Substitutions in an antibody Fv against a Paracoccus TetR/AcrR family transcriptional regulator

Target sequence: MISTAPQSGRPRRTDPDAALETAMKLFWAEGYDGASVARLSQAMGVPKASLYRDHGDKRGLFMAAIDRYARLRVPAVLRVLERPGPPAKVLEGFLLAVIDLGTADPRTPGCLVACVLAEAAGADLGLRQEFRRRLHQMDDAILTCLRRFPPGTLATAPEALAPVVAATARGLMTQARAGEKPIALQSVARTAAMLWCNDPSPSRE

Starting Fv, numbered sequentially along each chain: VH: EVQLQESGPGLVKPSQSLSLTCTVTGYSITGLHDWNWLRQLPGNKLEWMGYIWVTGDAYYNPSLKRRISITRDTSKNQFFLQLNSVTTEDTATYYCARASIGFGFALDYWGQGTSVTVSS VL: DIQMTQTTSSLSASLGDRVTISCRASQDIVKLLNWYQQKPDGTVKLLIYYANQLHSGVPSRFSGSGSGTDYSLTISNLDQDDIATYFCQQSLTDLFTFGGGTKLEIK

This is the structural model for those sequences.
């Protein structure tokens, strides 16, 4: 495929996928209420009328941004749980991946779901339902991964542990949102992972 | 700021083992990301060989898994490739690279590459 | 295995042109598609990750697009420094696979 023609003027359209990425990052940085439609329109490079036509309203755009985050950023972190290794090291790796997602860009600290959607959910029943759905999906994904480990290698049953792992990940995201340095958060990840795992005694037959 | 550099012999005899070192500066190999070996065979064929990651465990391309070993020395911030029982078909340029989990496992930093010839 | 195909192995264009390099995956890779530039001296750099996100330090005249199985890299205002071979790669699974490369030459 060859396309040949230098663009001599300014571009006349914005890639919708790139515009949605920009909106996602603005909501992530500034929160739902802090990201006005005017600011979103300007940052995305689209007129307000196009934003309303394509997404309905700010809430519709935010829902699309949440979906993008869940499709493109969250799976990479969850994939870490599926990797080979001792449970304690895999769980530490997972929490390190959570910390990296929450601290890699200081302009977008923390989690779009656990921090930004959580705050917005307080005043909007539809966003509260979305928040609950995303939390449930995360807990279920973690549970599926924990069930891969041999019996007795986790400190408690996978069904009891998965909510604890999820809550810890959310707490690390809250600390990242507050500006905590990655090194301090990494100590939490190591300690938590050690507490969650046994080295089963072979003397019990 | 993160830099990777391959080192090792440029010539290896058939049936022997190929051993390469990747020296990493600007980032700890005990951190999150994956530390990969790749090679470029004749005809621009890039092949992923395997990685080692935070657990110290390695994961290998199935096509190589009986011959390959990836290990590390965290005190020197180095990781290593060993490819056993080489043939002339293992003649390639070898790269080490970091896969950034935060960027969807994109290989965001590469070594400069080292040419290895397998011949008598 | 996910096969990555770049059907054009070589591409010639003039300075200042806009060129597009295509890449096809054997299954939906959900935009987990990366682009790399290999210079004639063998050095490799990441250009694009997540199909359309520029890596740090990459000029804005590079752009990526696509979804599902079909992806492309566009280079606008072609410069002499853009003479290289371009590879796509999927990172949906840990078994990374690459396209065969597209060599870009200046007429």
């Amino acid at each position: 495929m060859i396309s040949t023609a230098p663009q001599s003027g300014r571009p006349r359209r914005t890639d919708p996928d790139a515009a949605l990425e920009t909106a996602m990052k603005l909501f992530w940085a500034e929160g739902y209420d802090g990201a006005s439609v005017a600011r979103l329109s300007q940052a995305m490079g689209v007129p307000k009328a196009s934003l309303y036509r394509d997404h309905g309203d700010k809430r519709g755009l935010f829902m699309a941004a949440i979906d993008r985050y869940a499709r493109l950023r969250v799976p990479a972190v969850l994939r870490v749980l599926e990797r080979p290794g001792p449970p304690a090291k895999v769980l530490e790796g997972f929490l390190l991946a959570v910390i990296d997602l929450g601290t890699a860009d200081p302009r977008t600290p923390g989690c779009l779901v656990a921090c930004v959607l959580a705050e917005a959910a307080g005043a909007d029943l539809g966003l509260r339902q979305e928040f609950r759905r995303r939390l449930h999906q995360m807990d279920d994904a973690i549970l599926t991964c924990l069930r891969r480990f041999p019996p007795g290698t986790l400190a408690t049953a996978p069904e009891a542990l998965a909510p604890v792992v999820a809550a810890t990940a959310r707490g690390l995201m809250t600390q990242a949102r507050a500006g905590e340095k990655p090194i301090a958060l990494q100590s939490v990840a190591r300690t938590a992972a050690m507490l969650w795992c046994n080295d089963p005694s072979p003397s019990r037959e | 700021e993160v830099q990777l550099q391959e080192s090792g012999p440029g010539l290896v005899k058939p049936s022997q083992s190929l051993s390469l070192t990747c020296t990493v500066t600007g980032y700890s190999i005990t951190g999150l990301h994956d530390w990969n070996w790749l090679r470029q065979l004749p005809g621009n064929k890039l092949e992923w060989m395997g990685y080692i990651w935070v657990t110290g465990d390695a994961y290998y391309n199935p096509s190589l898994k009986r011959r390959i070993s990836i290990t590390r020395d965290t005190s020197k911030n180095q990781f290593f490739l060993q490819l056993n029982s080489v043939t002339t078909e293992d003649t390639a340029t070898y790269y080490c690279a970091r896969a950034s989990i935060g960027f969807g496992f994109a290989l965001d930093y590469w070594g400069q590459g080292t040419s290895v010839t397998v011949s008598s | 295995d996910i096969q990555m195909t770049q059907t054009t192995s070589s591409l010639s264009a003039s300075l200042g042109d806009r060129v597009t390099i295509s890449c096809r995956a054997s299954q939906d890779i959900v935009k987990l598609l990366n682009w790399y530039q290999q210079k004639p001296d063998g050095t490799v750099k990441l250009l694009i990750y997540y199909a359309n996100q520029l890596h740090s330090g990459v000029p804005s005249r590079f752009s990526g697009s696509g979804s599902g199985t079909d992806y492309s890299l566009t280079i606008s205002n072609l410069d002499q420094d853009d003479i290289a071979t371009y590879f796509c790669q999927q990172s949906l699974t840990d078994l990374f696979t690459f396209g065969g490369g597209t060599k870009l030459e200046i007429k």

All structures and binding changes here are computed predictions, not experimental observations.

1. Problem: Classify the predicted effect of heavy p.Trp53Leu on binding as increased, decreased or unchanged. Solution: Greatly decreased. In CDR-H2, Trp53 lies against target Val80 and Arg83. With leucine, no reliable complex emerges, perhaps because the smaller side chain cannot replace the broad indole ring. The starting design remains the current lead.

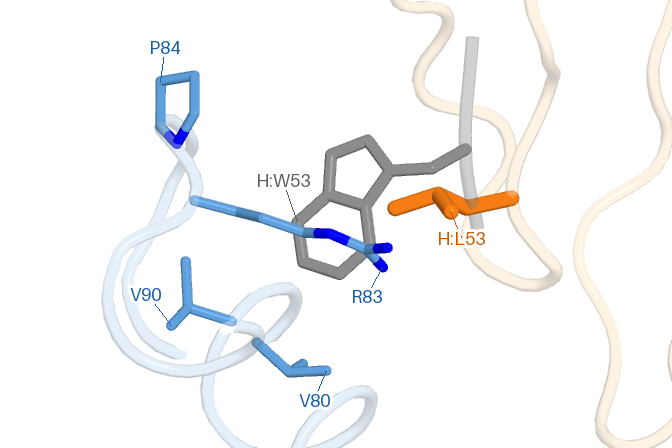
Heavy p.Trp53Leu near target Val80 and Arg83, with the old side chain gray, the new one orange and target residues blue. These views use one predicted model apiece and draw its polar contacts as dashes; some don't hold up in repeat predictions, and the text doesn't count them.

2. Problem: Is predicted binding impaired by light p.Leu92Lys? Solution: Not at all; it is enhanced, and this variant becomes the current lead. Both residues at this CDR-L3 position hydrogen-bond to target Arg79 through the backbone, so the contacts do not explain the gain.

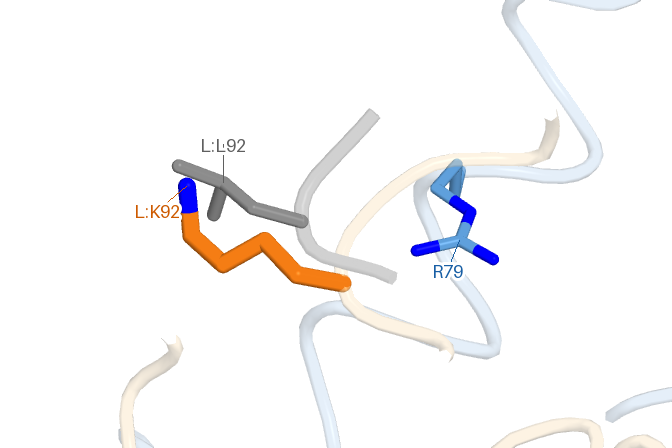
Light p.Leu92Lys beside target Arg79.

3. Problem: How does heavy p.Val54Ile/p.Thr55Met change modelled affinity? Solution: It probably lowers it, so the current lead stays. In CDR-H2, Ile54 keeps valine's contact with target Leu96, while Met55 keeps threonine's with Lys89 and also reaches Glu92. The extra bulk may fit poorly, but neither substitution can be blamed alone.

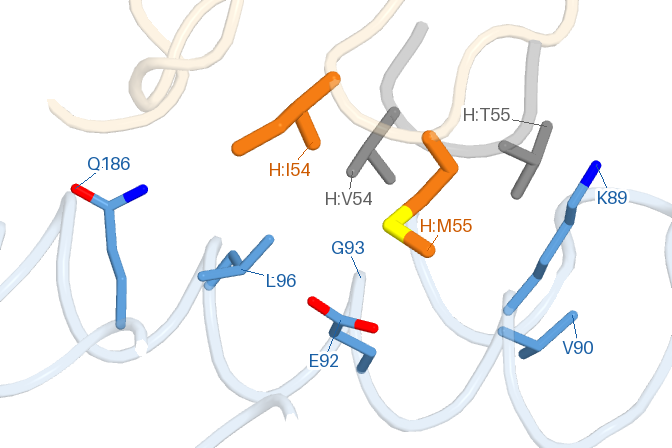
Heavy p.Val54Ile/p.Thr55Met near target Lys89, Glu92 and Leu96.

4. Problem: Is computed binding increased, decreased or unchanged by heavy p.Thr55Lys? Solution: Decreased, and the substitution is dropped. Lys55 still touches target Lys89 and adds a salt bridge to Glu92, while heavy Leu32 and Ile101 gain contacts. However, it also approaches target Arg190. Like-charge repulsion may outweigh these gains or, as with methionine, a long side chain may be unsuitable.

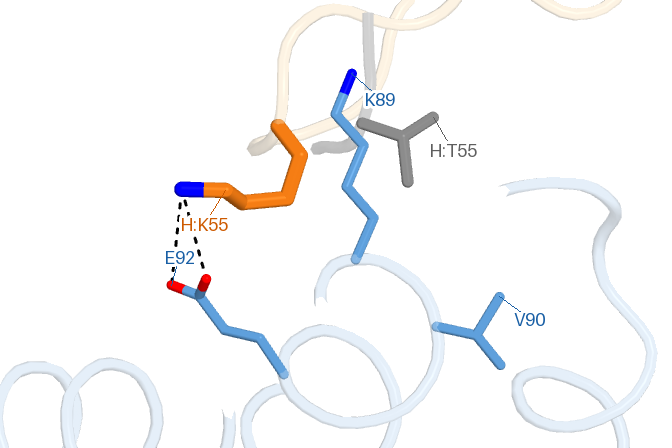
Heavy p.Thr55Lys near target Lys89 and Glu92.

5. Problem: Does heavy p.Trp53Glu impair predicted binding? Solution: Yes, severely; the current lead stands. The Fv can no longer be placed with confidence. Glutamate could in principle pair with target Arg83, but its failure alongside leucine's suggests that this site needs a large aromatic surface.

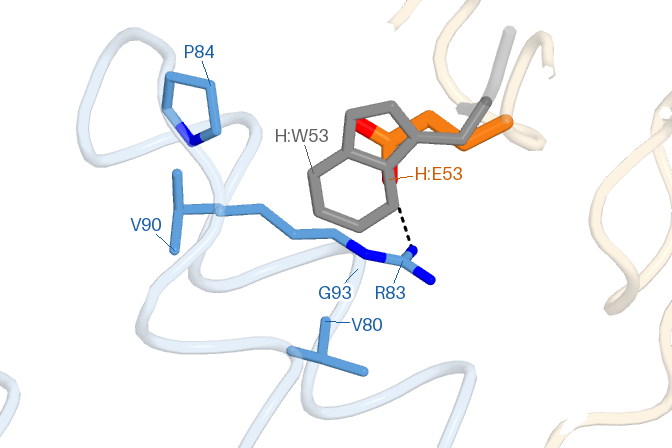
Heavy p.Trp53Glu near target Val80 and Arg83.

6. Problem: What does heavy p.Phe105Ala/light p.Asp94Glu do to expected affinity? Solution: It probably lowers it sharply, and both are discarded. Phe105 in CDR-H3 rests on target Ala76 and Arg79, while Asp94 in CDR-L3 forms salt bridges with Arg79 and Arg83. The variant has no dependable binding geometry. Removing the ring, lengthening the acid, or both could be responsible.

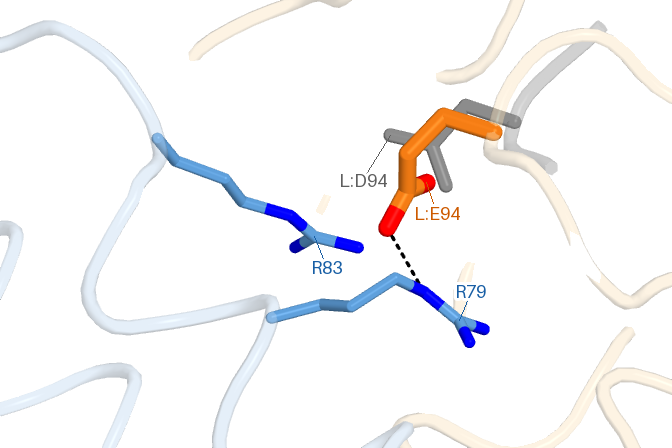
Light p.Asp94Glu near target Arg79 and Arg83.

7. Problem: Classify the predicted effect of light p.Tyr50Glu/p.Ser91Thr on binding. Solution: Greatly decreased; neither is kept. Tyr50 in CDR-L2 hydrogen-bonds to the backbone of target Leu72 and leans on Arg73, while the Ser91 backbone in CDR-L3 bonds to Arg79. No convincing complex remains. Losing the aromatic ring is a plausible cause, though threonine's added methyl group may contribute.

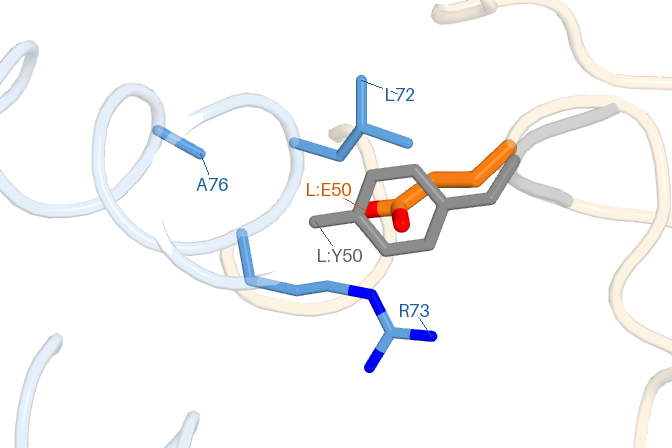
Light p.Tyr50Glu, overlaid on the earlier design's pose, near target Leu72 and Arg73.

8. Problem: Is modelled binding impaired by light p.Tyr50Arg/p.Asp94Tyr? Solution: Yes, severely, so the current lead is retained. The Fv's placement again becomes uncertain. Arginine would bring positive charge toward target Arg73, and tyrosine cannot reproduce the salt bridges to Arg79 and Arg83. This step cannot separate the two effects.

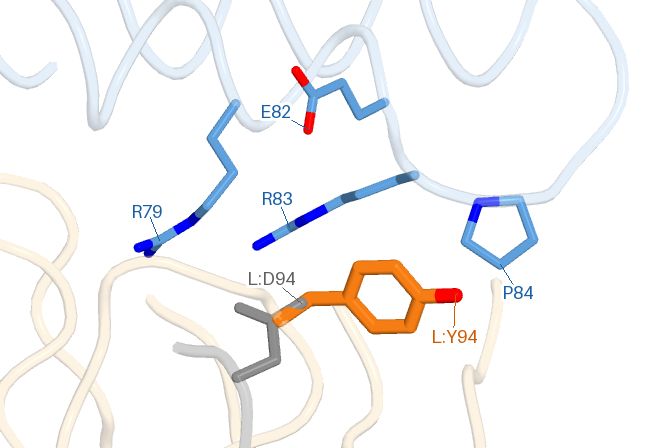
Light p.Asp94Tyr near target Arg79 and Arg83.

9. Problem: How does heavy p.Ser100Asn/light p.Lys31Gln change predicted affinity? Solution: It probably raises it, and both enter the current lead. Lys31 in CDR-L1 forms a salt bridge with target Asp17 but sits near the positive Arg68; neutral Gln31 instead hydrogen-bonds to Arg71. Heavy position 100, in CDR-H3, only grazes target Asp100 before and after. Heavy Ile101 gains contact with target Ala76, and light Asp94 loses its bridge to Arg83. Relieved repulsion may help, although neither substitution is tested alone.

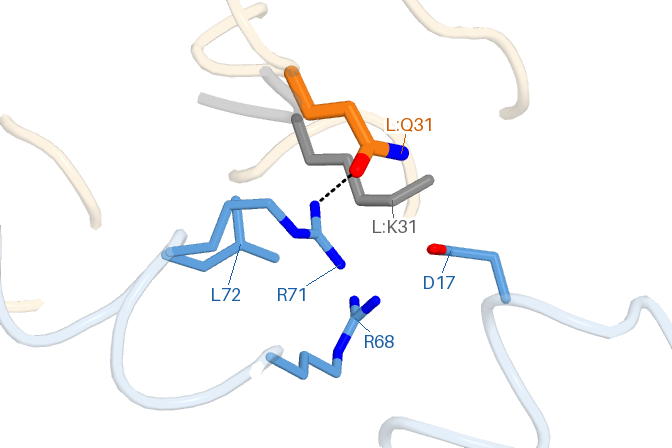
Light p.Lys31Gln near target Asp17, Arg68 and Arg71.

10. Problem: Is computed binding increased, decreased or unchanged by heavy p.Val54Asp/p.Tyr59Ser? Solution: Greatly decreased; the pair is set aside. Val54 lightly touches target Gly93 and Leu96, whereas Asp54 presses a charge against that leucine. Also in CDR-H2, Ser59 loses tyrosine's packing and backbone-directed hydrogen bond with target Pro84. Either change could be costly.

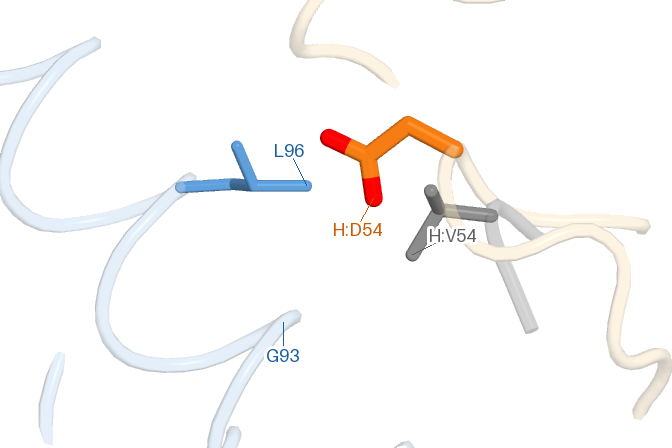
Heavy p.Val54Asp near target Gly93 and Leu96.

11. Problem: Is predicted binding impaired by heavy p.Leu32Ser/p.Thr55Gly? Solution: No, it is enhanced, giving a new current lead. Leu32 in CDR-H1 contacts target Leu96, Ala97 and Asp100; serine keeps the Leu96 contact and hydrogen-bonds to Asp100. Gly55 only brushes target Lys89. The Fv shifts, adding hydrogen bonds from heavy Tyr27 and the Gly31 backbone to target Gln186, and from heavy His33 to Asp100. Heavy Trp53 loses contact with target Val80, Ile101 with Ala76, and Tyr59 loses its hydrogen bond to Pro84. Together, the smaller residues may let CDR-H1 settle against polar partners.

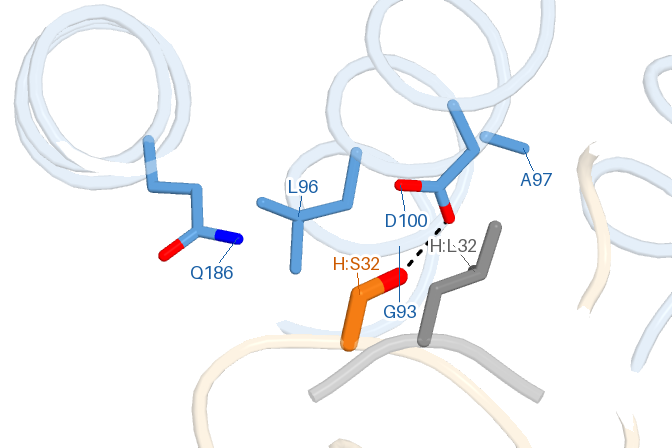
Heavy p.Leu32Ser near target Leu96, Ala97, Asp100 and Gln186.

12. Problem: How does light p.Val30Glu/p.Asp94Pro affect expected affinity? Solution: It probably lowers it, and neither carries forward. Position 30 in CDR-L1 skims target Leu72 either way. Proline gives up the salt bridge to target Arg79, and heavy Ile101 loses contact with Val80. The missing charge pair is a likely, but unisolated, cause.

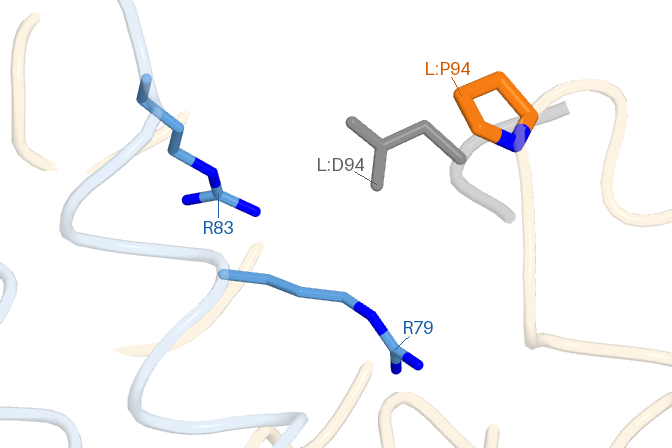
Light p.Asp94Pro near target Arg79 and Arg83.

13. Problem: Classify the predicted effect of heavy p.Gly104Glu on binding. Solution: Greatly decreased; the current lead holds. Gly104 in CDR-H3 just touches target Ala76, and glutamate leaves no credible complex. There may be no room for a side chain, or the loop may need glycine's flexibility.

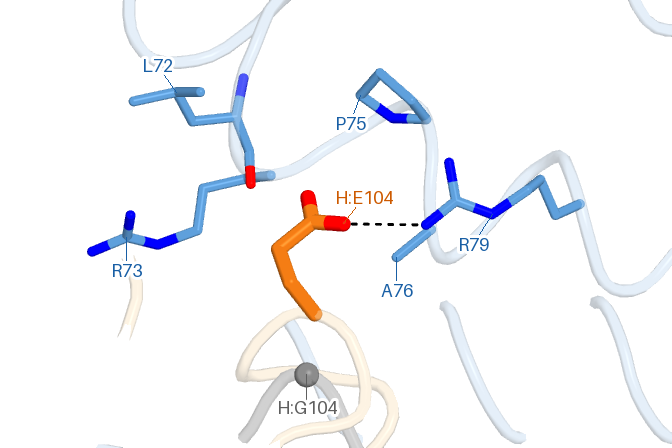
Heavy p.Gly104Glu near target Ala76 and Arg79.

14. Problem: Does heavy p.Gly102Glu impair modelled binding? Solution: Yes, severely, and it is rejected. This CDR-H3 glycine makes glancing contact with target Asp100, Leu101 and Ala104. With glutamate the binding mode is unresolved, possibly through crowding and repulsion from Asp100.

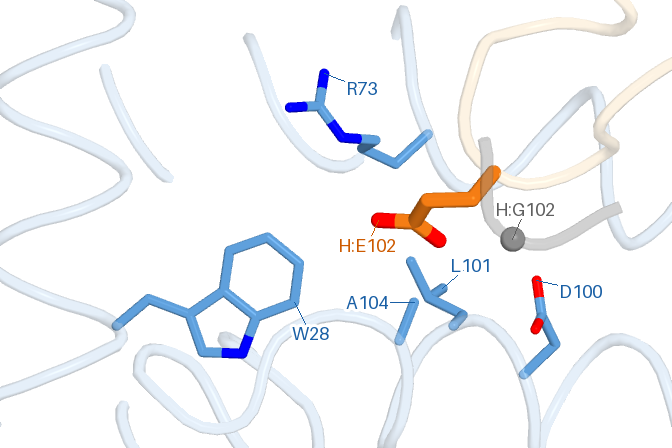
Heavy p.Gly102Glu near target Asp100, Leu101 and Ala104.

15. Problem: How does heavy p.Tyr27Thr change predicted affinity? Solution: It probably lowers it, so tyrosine stays. Threonine seems too short to preserve this CDR-H1 hydrogen bond to target Gln186. Heavy Trp53 regains contact with target Val80, apparently without compensating.

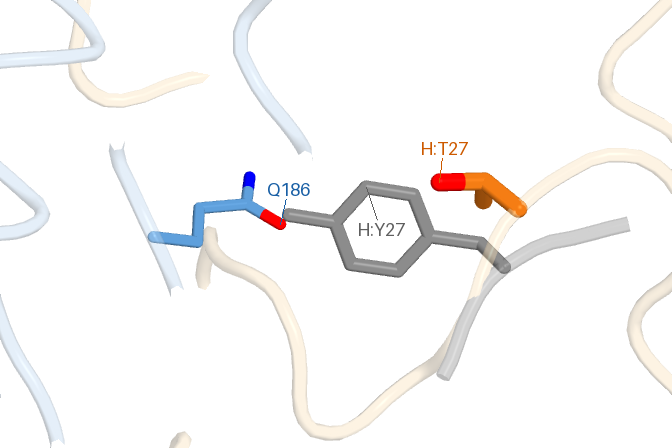
Heavy p.Tyr27Thr beside target Gln186.

The best design is the current lead from step 11, carrying heavy p.Leu32Ser/p.Thr55Gly/p.Ser100Asn and light p.Lys31Gln/p.Leu92Lys. Its interface is confidently modelled, and it is predicted to bind far better than the starting Fv.

Final sequence: VH: EVQLQESGPGLVKPSQSLSLTCTVTGYSITGSHDWNWLRQLPGNKLEWMGYIWVGGDAYYNPSLKRRISITRDTSKNQFFLQLNSVTTEDTATYYCARANIGFGFALDYWGQGTSVTVSS VL: DIQMTQTTSSLSASLGDRVTISCRASQDIVQLLNWYQQKPDGTVKLLIYYANQLHSGVPSRFSGSGSGTDYSLTISNLDQDDIATYFCQQSKTDLFTFGGGTKLEIK

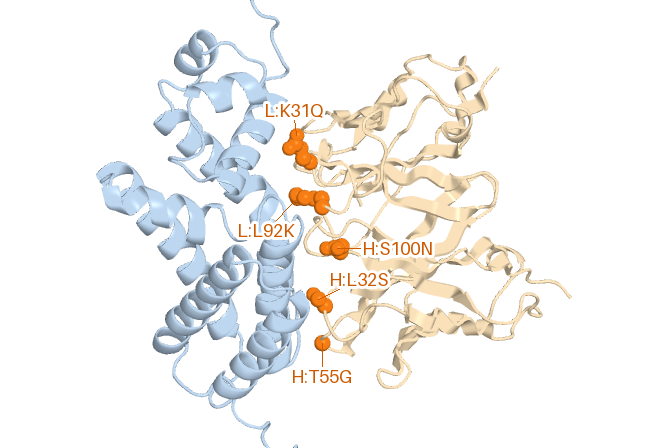
The final complex, with the target pale blue, the binder pale orange and side chains that differ from the start as orange spheres.

What does this target want? The predictions favor aromatic rings and acids around its arginines. Heavy Trp53, Tyr51 and Asp34 meet target Arg83; heavy Phe105, light Asp94 and the backbone of light 91 and 92 meet Arg79; light Tyr50 covers Arg73. Of these aromatics and acids, only Trp53 is tested alone. Nonpolar heavy Val54 and Ile101 suit target Leu96 and Val80.

Elsewhere, the predictions favor neutral hydrogen-bonding groups: heavy Ser32 and His33 for target Asp100, heavy Tyr27 for Gln186, and light Gln31, which in the final model reaches Asp17 and Arg68. They favor keeping glycine at heavy 102 and 104, and avoiding long side chains at heavy 55, charge against target Leu96, and new salt bridges that bring like charges together.